# Mutating a minibinder against an AsnC family protein

The target was an AsnC family protein from Mycobacteriales.

Target sequence: MVQEVIGVEYVFVVRARMSDRAASAFPELVAEYSRARGTTSLFGTIVDQSQLRSIMARLDTMAFEIIEVRQLPSVAPGTTGRPRI

Starting binder: SREEAAQILKQNLEEVIYFQADDADALEDVRQHERNALKFLERHASIFSPEEYEEVRSRIKRIFREARERLAQ

The predicted pose of the binder on its target:
Amino acid sequence: MVQEVIGVEYVFVVRARMSDRAASAFPELVAEYSRARGTTSLFGTIVDQSQLRSIMARLDTMAFEIIEVRQLPSVAPGTTGRPRI
Amino acid sequence: SREEAAQILKQNLEEVIYFQADDADALEDVRQHERNALKFLERHASIFSPEEYEEVRSRIKRIFREARERLAQ
Repeated sequence: MVQEVIGVEYVFVVRARMSDRAASAFPELVAEYSRARGTTSLFGTIVDQSQLRSIMARLDTMAFEIIEVRQLPSVAPGTTGRPRI
Repeated sequence: SREEAAQILKQNLEEVIYFQADDADALEDVRQHERNALKFLERHASIFSPEEYEEVRSRIKRIFREARERLAQ
């Protein structure tokens, strides 16, 4: 019996531009800045609650205003974790 | 203690805002970092005496003012 481990895709939105140095504190996420919104979105697959809490704590410690935390309905394409026959 | 917690939070915030001020390339980014830092201080206001609070607040404003001056040269 094979049990697949699937992470959950999350987006964290903060009201600020993140420098490369600040973004390096989140190696598990990809940061994208929106000039129109004045916000940075951090995307990534989160594997458990401990990782989620760690990300939230790092953002707060860096004095970022978190304006949205959103769980997305699907994992990014290209990796499924399914065994191949 | 409250005093120890206040000192730790002050030290951490000062380190963060020094990096943010140093790394920012645009006046609008500096302004947003300053707003974020002041909101952060307000969220933790209860651990500070009024004198400590104003000291930290003044320090935040000075650090980001110096950053804006650097960018305006």

All structures and binding effects described here were predicted by computation, and none were measured.

## Design 1: F19R+D29G

Predicted binding with F19R+D29G worsened sharply against the starting binder, which served as the template. In the binder, F19 on helix 1 had rested against target R21, and D29 on helix 2 against target R17. The mutant could not be placed reliably on the target. Arginine at 19 may have repelled the target's R21, while glycine removed a side chain and may have loosened helix 2.

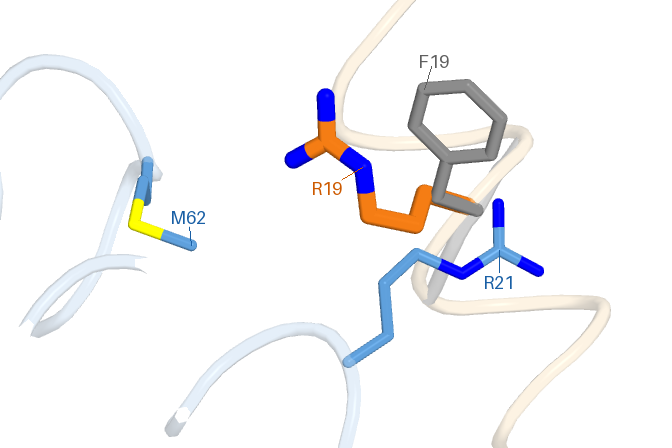
F19R overlaid on the template's pose, with the old side chain in gray, the new one in orange, and target R21 and M62 in blue. Here and below, any dashes link polar atoms that lie close in one sampled model; a bond that most other predictions lack is treated as absent in the text.

## Design 2: Q20N+R62E

With Q20N+R62E in place, the binder was predicted to fall far short of the template. Binder Q20 had hydrogen-bonded to the backbone of target M62, whereas binder R62, on helix 3, had no lasting contact. Asparagine is one carbon shorter than glutamine and perhaps could not reach, though there was no trustworthy complex to check.

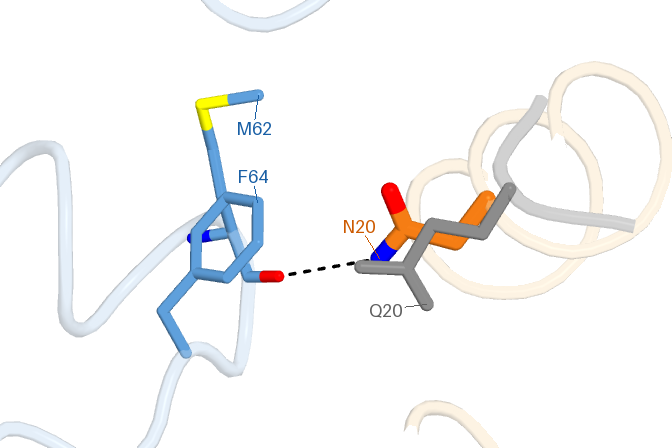
Q20N beside target M62 and F64.

## Design 3: N36A+F40H

The computed outcome of N36A+F40H was a large loss of binding. On the binder's helix 2, N36 had hydrogen-bonded to the backbone of target R15, and F40 had lain against target D60 and A63. Alanine's side chain cannot make that bond, and histidine is smaller and more polar than phenylalanine. Either could explain why no clear binding mode emerged.

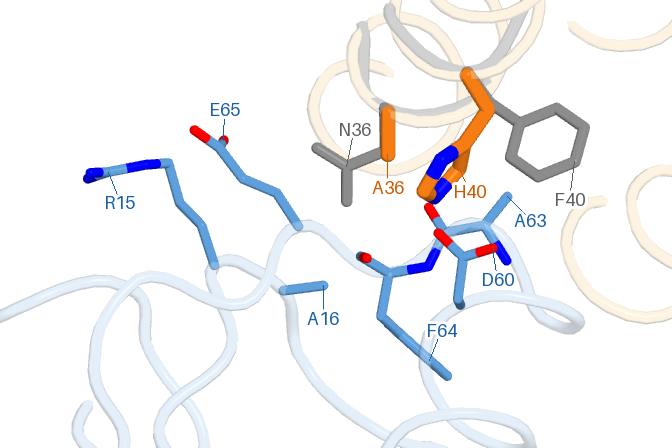
N36A+F40H overlaid on the template's pose, with target R15, D60, A63 and their neighbors.

## Design 4: D22H+H33E

D22H+H33E was expected to lower affinity greatly. Binder D22 had formed a salt bridge with target R21, while binder H33 had only grazed target A16, R17 and F64. The mutant's placement was uncertain. Losing the charge at 22 may have hurt, as may putting a carboxylate near the target's nonpolar F64.

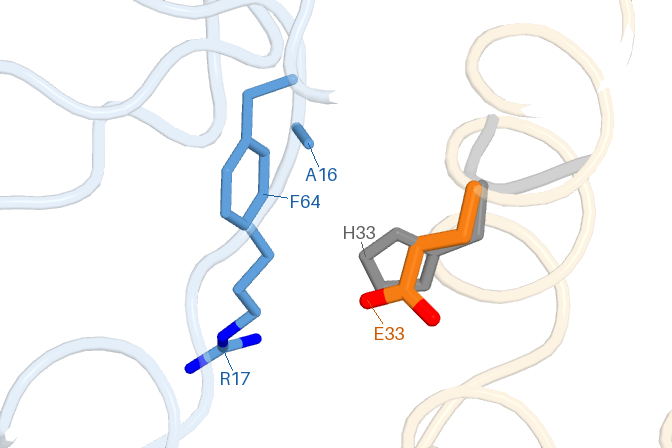
H33E superimposed on the template's pose, near target A16, R17 and F64.

## Design 5: Q20L+K39H

Modelled binding with Q20L+K39H became much worse, with no dependable complex. Leucine's side chain could not replace the hydrogen bond from binder Q20 to the backbone of target M62. Histidine, short and mostly neutral, was probably also a poor substitute for binder K39 in its salt bridge with target E65.

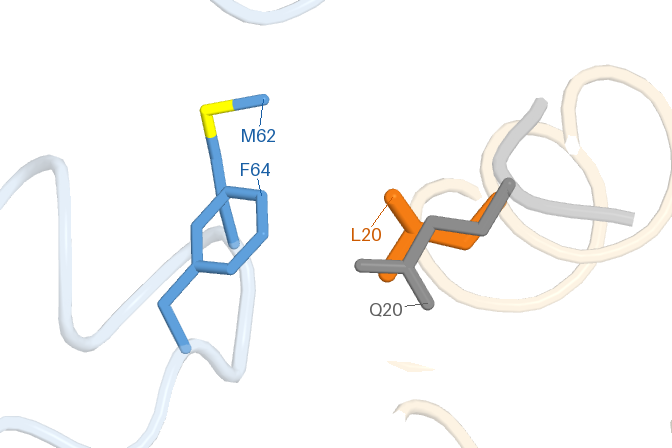
Q20L next to target M62 and F64.

## Design 6: V16T+F19W

Carrying V16T+F19W, the binder badly underperformed the template in the prediction. Its V16 and F19, both on helix 1, had leaned on target M62 and R21, respectively. Threonine adds a hydroxyl to what was a greasy contact, and tryptophan may have been too bulky, but without a settled pose these remained guesses.

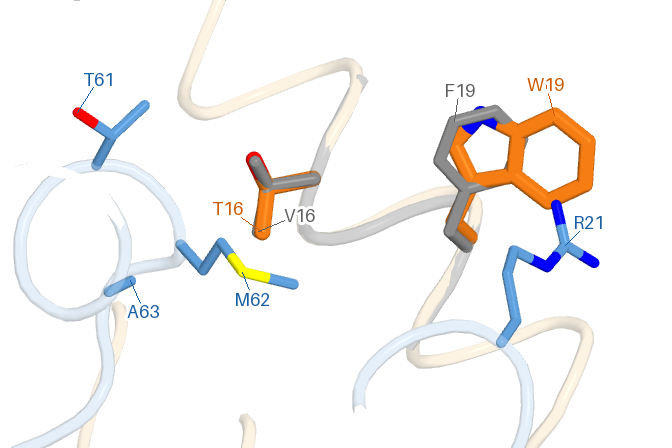
V16T+F19W laid onto the template's pose, with target R21, T61, M62 and A63.

## Design 7: D29S+F40N

The result of D29S+F40N was a steep loss of predicted binding, and the binder found no convincing position. Serine removed the binder's negative charge beside target R17. Asparagine replaced the ring that had covered target D60 and A63 with a small amide, which plausibly left too little nonpolar surface.

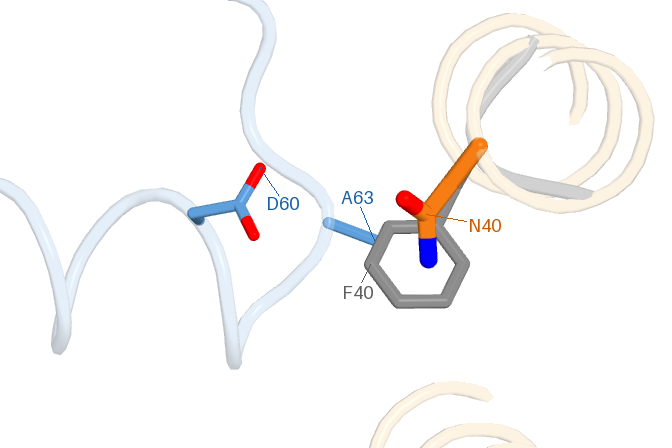
F40N overlaid on the template's pose, beside target D60 and A63.

## Design 8: Q32F+K39H

Q32F+K39H was expected to cut affinity severely. Binder Q32, on helix 2, had fitted against target R15 and A16, where a rigid ring may be harder to accommodate than a flexible amide. K39H again put the salt bridge to target E65 at risk. The modelled complex was too uncertain to support either explanation.

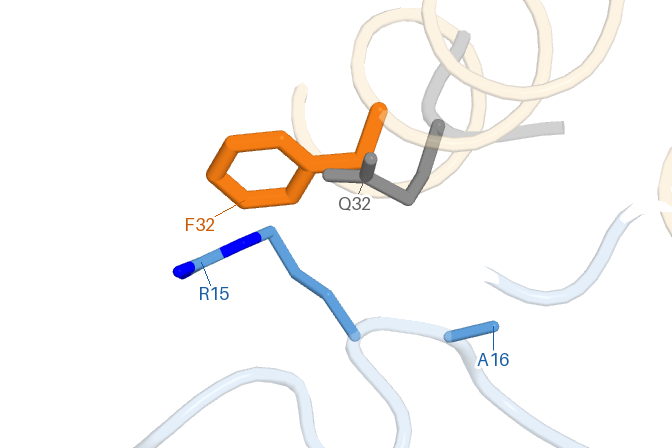
Q32F with target R15 and A16.

## Design 9: K39M+R43H

Predicted binding with K39M+R43H deteriorated heavily, leaving no reliable pose. Binder K39 and R43, a turn apart on helix 2, had formed salt bridges with target E65 and D60, respectively. Two largely neutral replacements probably left those acidic residues without partners.

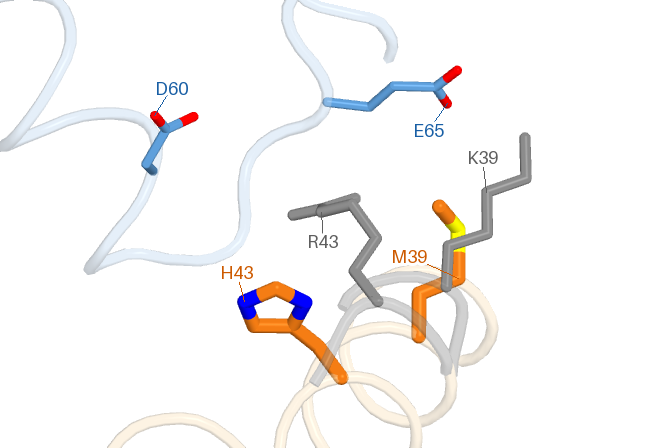
K39M+R43H with target D60 and E65.

## Design 10: D23T+K39I

With D23T+K39I, the binder was predicted to trail the template by a wide margin. Binder D23, on helix 1, had both hydrogen-bonded to target S19 and formed a salt bridge with target R21. Threonine lacks that charge, and isoleucine cannot pair with target E65. Weakening both helices' charge pairs may explain why the binder had no well-defined placement.

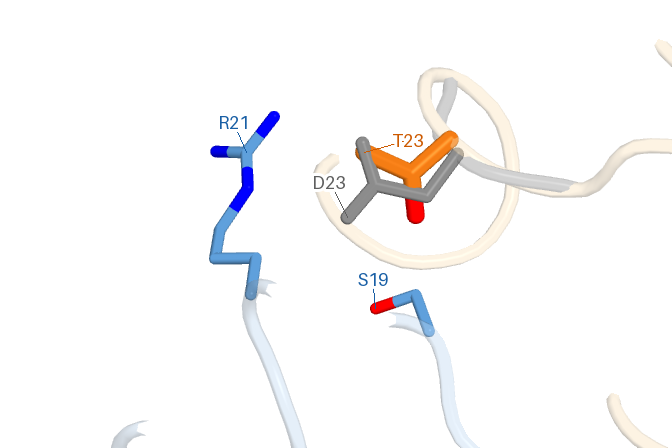
D23T superimposed on the template's pose, near target S19 and R21.

## Design 11: D29E+Q32L

The outcome of D29E+Q32L was a major loss of computed binding, so the starting binder remained the template. Glutamate kept the charge that had sat beside target R17 but lengthened its reach, while leucine removed the amide near target R15 and A16. No credible complex formed, hinting that side-chain length or polarity mattered along this stretch.

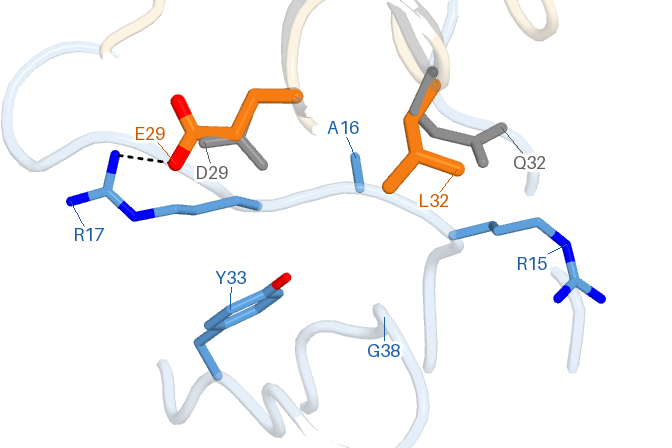
D29E+Q32L among target R15, A16, R17, Y33 and G38.

## Design 12: Q20H+D25E

Q20H+D25E was expected to raise affinity for the target. Binder H20 kept the hydrogen bond to the backbone of target M62 and added packing against target F64. Binder position 25, in a loop, made no steady contact before or after. Elsewhere, binder F19 reached target A22 and binder D29 gained a salt bridge with target R17, while binder D23 lost its packing against target S19.

Histidine offers a hydrogen-bonding group and a flat ring together, which made it the likelier contributor, although it was not tested alone. This design became the template.

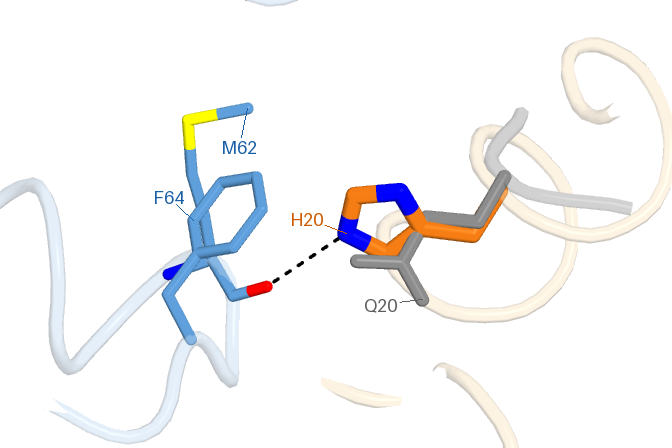
Q20H alongside target M62 and F64.

## Design 13: F19Q+R62E

Predicted binding with F19Q+R62E improved over the new template. Binder Q19 still lay against target R21 but gave up target A22, and binder E62, like the arginine before it, had no persistent contact. Binder D23 regained its packing with target S19, while binder D29 lost its salt bridge with target R17.

These contacts did not readily explain the gain, but the result showed that position 19 could do without an aromatic ring. It also shifted suspicion in design 2 toward Q20N, though the template differed. Both mutations were carried forward.

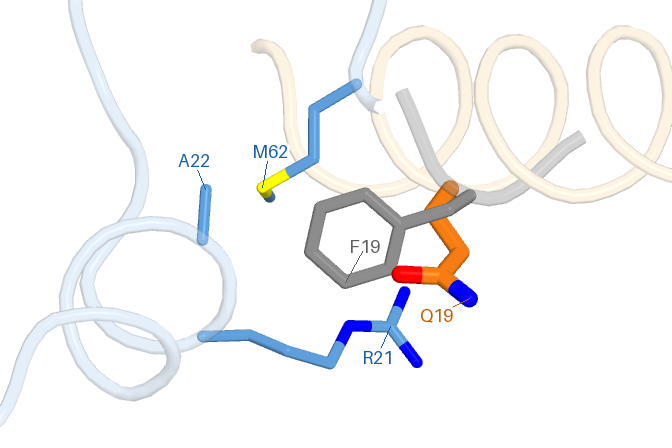
F19Q with target R21, A22 and M62.

## Design 14: A24S+F40Y

With A24S+F40Y in place, the binder was predicted to underperform the template, and neither mutation was kept. Binder Y40 touched target D60 and A63 just as phenylalanine had, and the binder's loop position 24 had no stable contact either way. The contacts therefore gave no clear cause. The tyrosine hydroxyl may have been awkward to bury, or serine may have altered the loop.

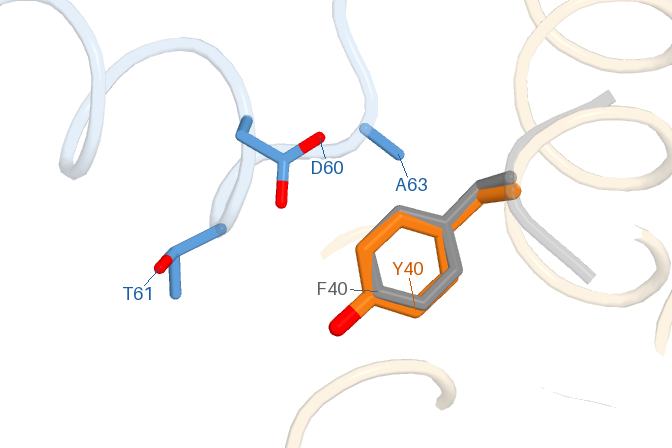
F40Y near target D60, T61 and A63.

## Design 15: H20L+H44R

H20L+H44R brought a large loss of predicted binding and was not adopted. Binder H20 had engaged the backbone of target M62 and the neighboring F64, while binder H44, on helix 2, had hydrogen-bonded to target D60. The mutant could not be positioned with confidence. As in design 5, leucine offered no side-chain hydrogen bond, and arginine may have been too long at 44 despite its complementary charge.

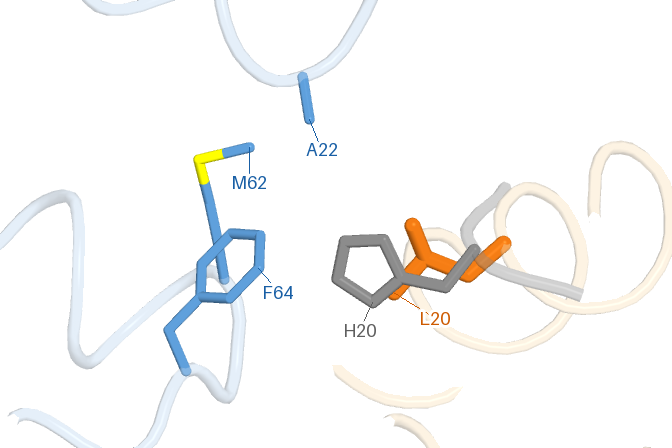
H20L laid onto the template's pose, with target A22, M62 and F64.

## Design 16: Q19L+S46G

Q19L+S46G was expected to increase affinity. Binder L19 stayed against target R21 and restored the contact with target A22, while binder position 46, on helix 2, had no steady contact as serine or glycine. Leucine plausibly suited the nonpolar surface formed by the arginine's stalk and the alanine's methyl group, although an indirect effect of S46G could not be excluded. Both mutations were kept.

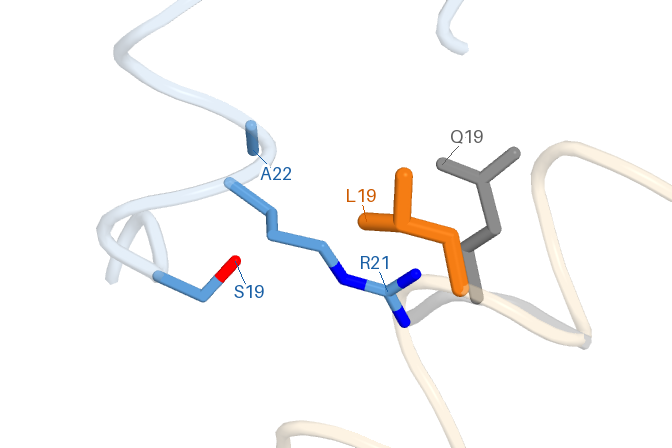
Q19L beside target S19, R21 and A22.

## The final binder: F19L+Q20H+D25E+S46G+R62E

Design 16 was the best overall, with predicted binding far better than that of the starting binder.

Final sequence: SREEAAQILKQNLEEVIYLHADDAEALEDVRQHERNALKFLERHAGIFSPEEYEEVRSRIKEIFREARERLAQ

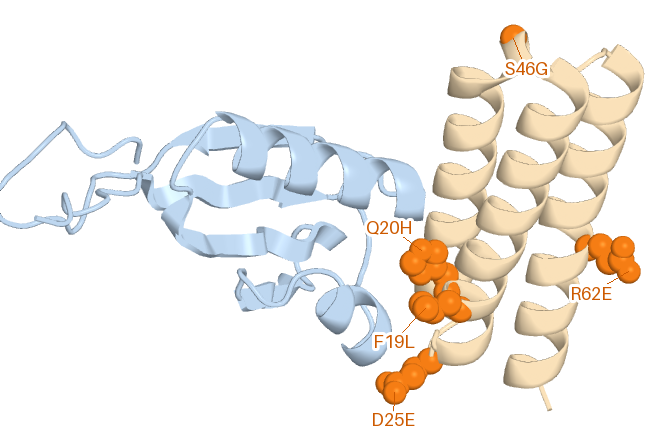
The whole final complex, with the target in pale blue, the binder in pale orange, and side chains that differ from the start as orange spheres.

## What this target wants from a binder

On binder helix 1, the predictions favored histidine at 20, bonding to the backbone of target M62 while packing against target F64, and a medium-sized nonpolar leucine at 19 against target R21 and A22. They also favored keeping the nonpolar V16 against target M62 and the acidic D23 beside target S19 and R21.

On binder helix 2, they favored the original residues. The positive K39 and R43 paired with target E65 and D60, and the F40 ring covered target D60 and A63. The polar H33 and N36 hydrogen-bonded to the target backbone at R17 and R15, with binder D29 and Q32 packed along the same stretch.

Mutations always came in pairs, so individual blame stayed tentative. Still, the predictions argued against neutralizing the binder's salt bridges, altering its positions 29 or 32, and placing leucine or asparagine at 20, arginine or tryptophan at 19, or more polar residues at 40. Every predicted gain combined a mutation at binder position 19 or 20 with one that made no steady contact, and left the contacting residues of helix 2 unchanged.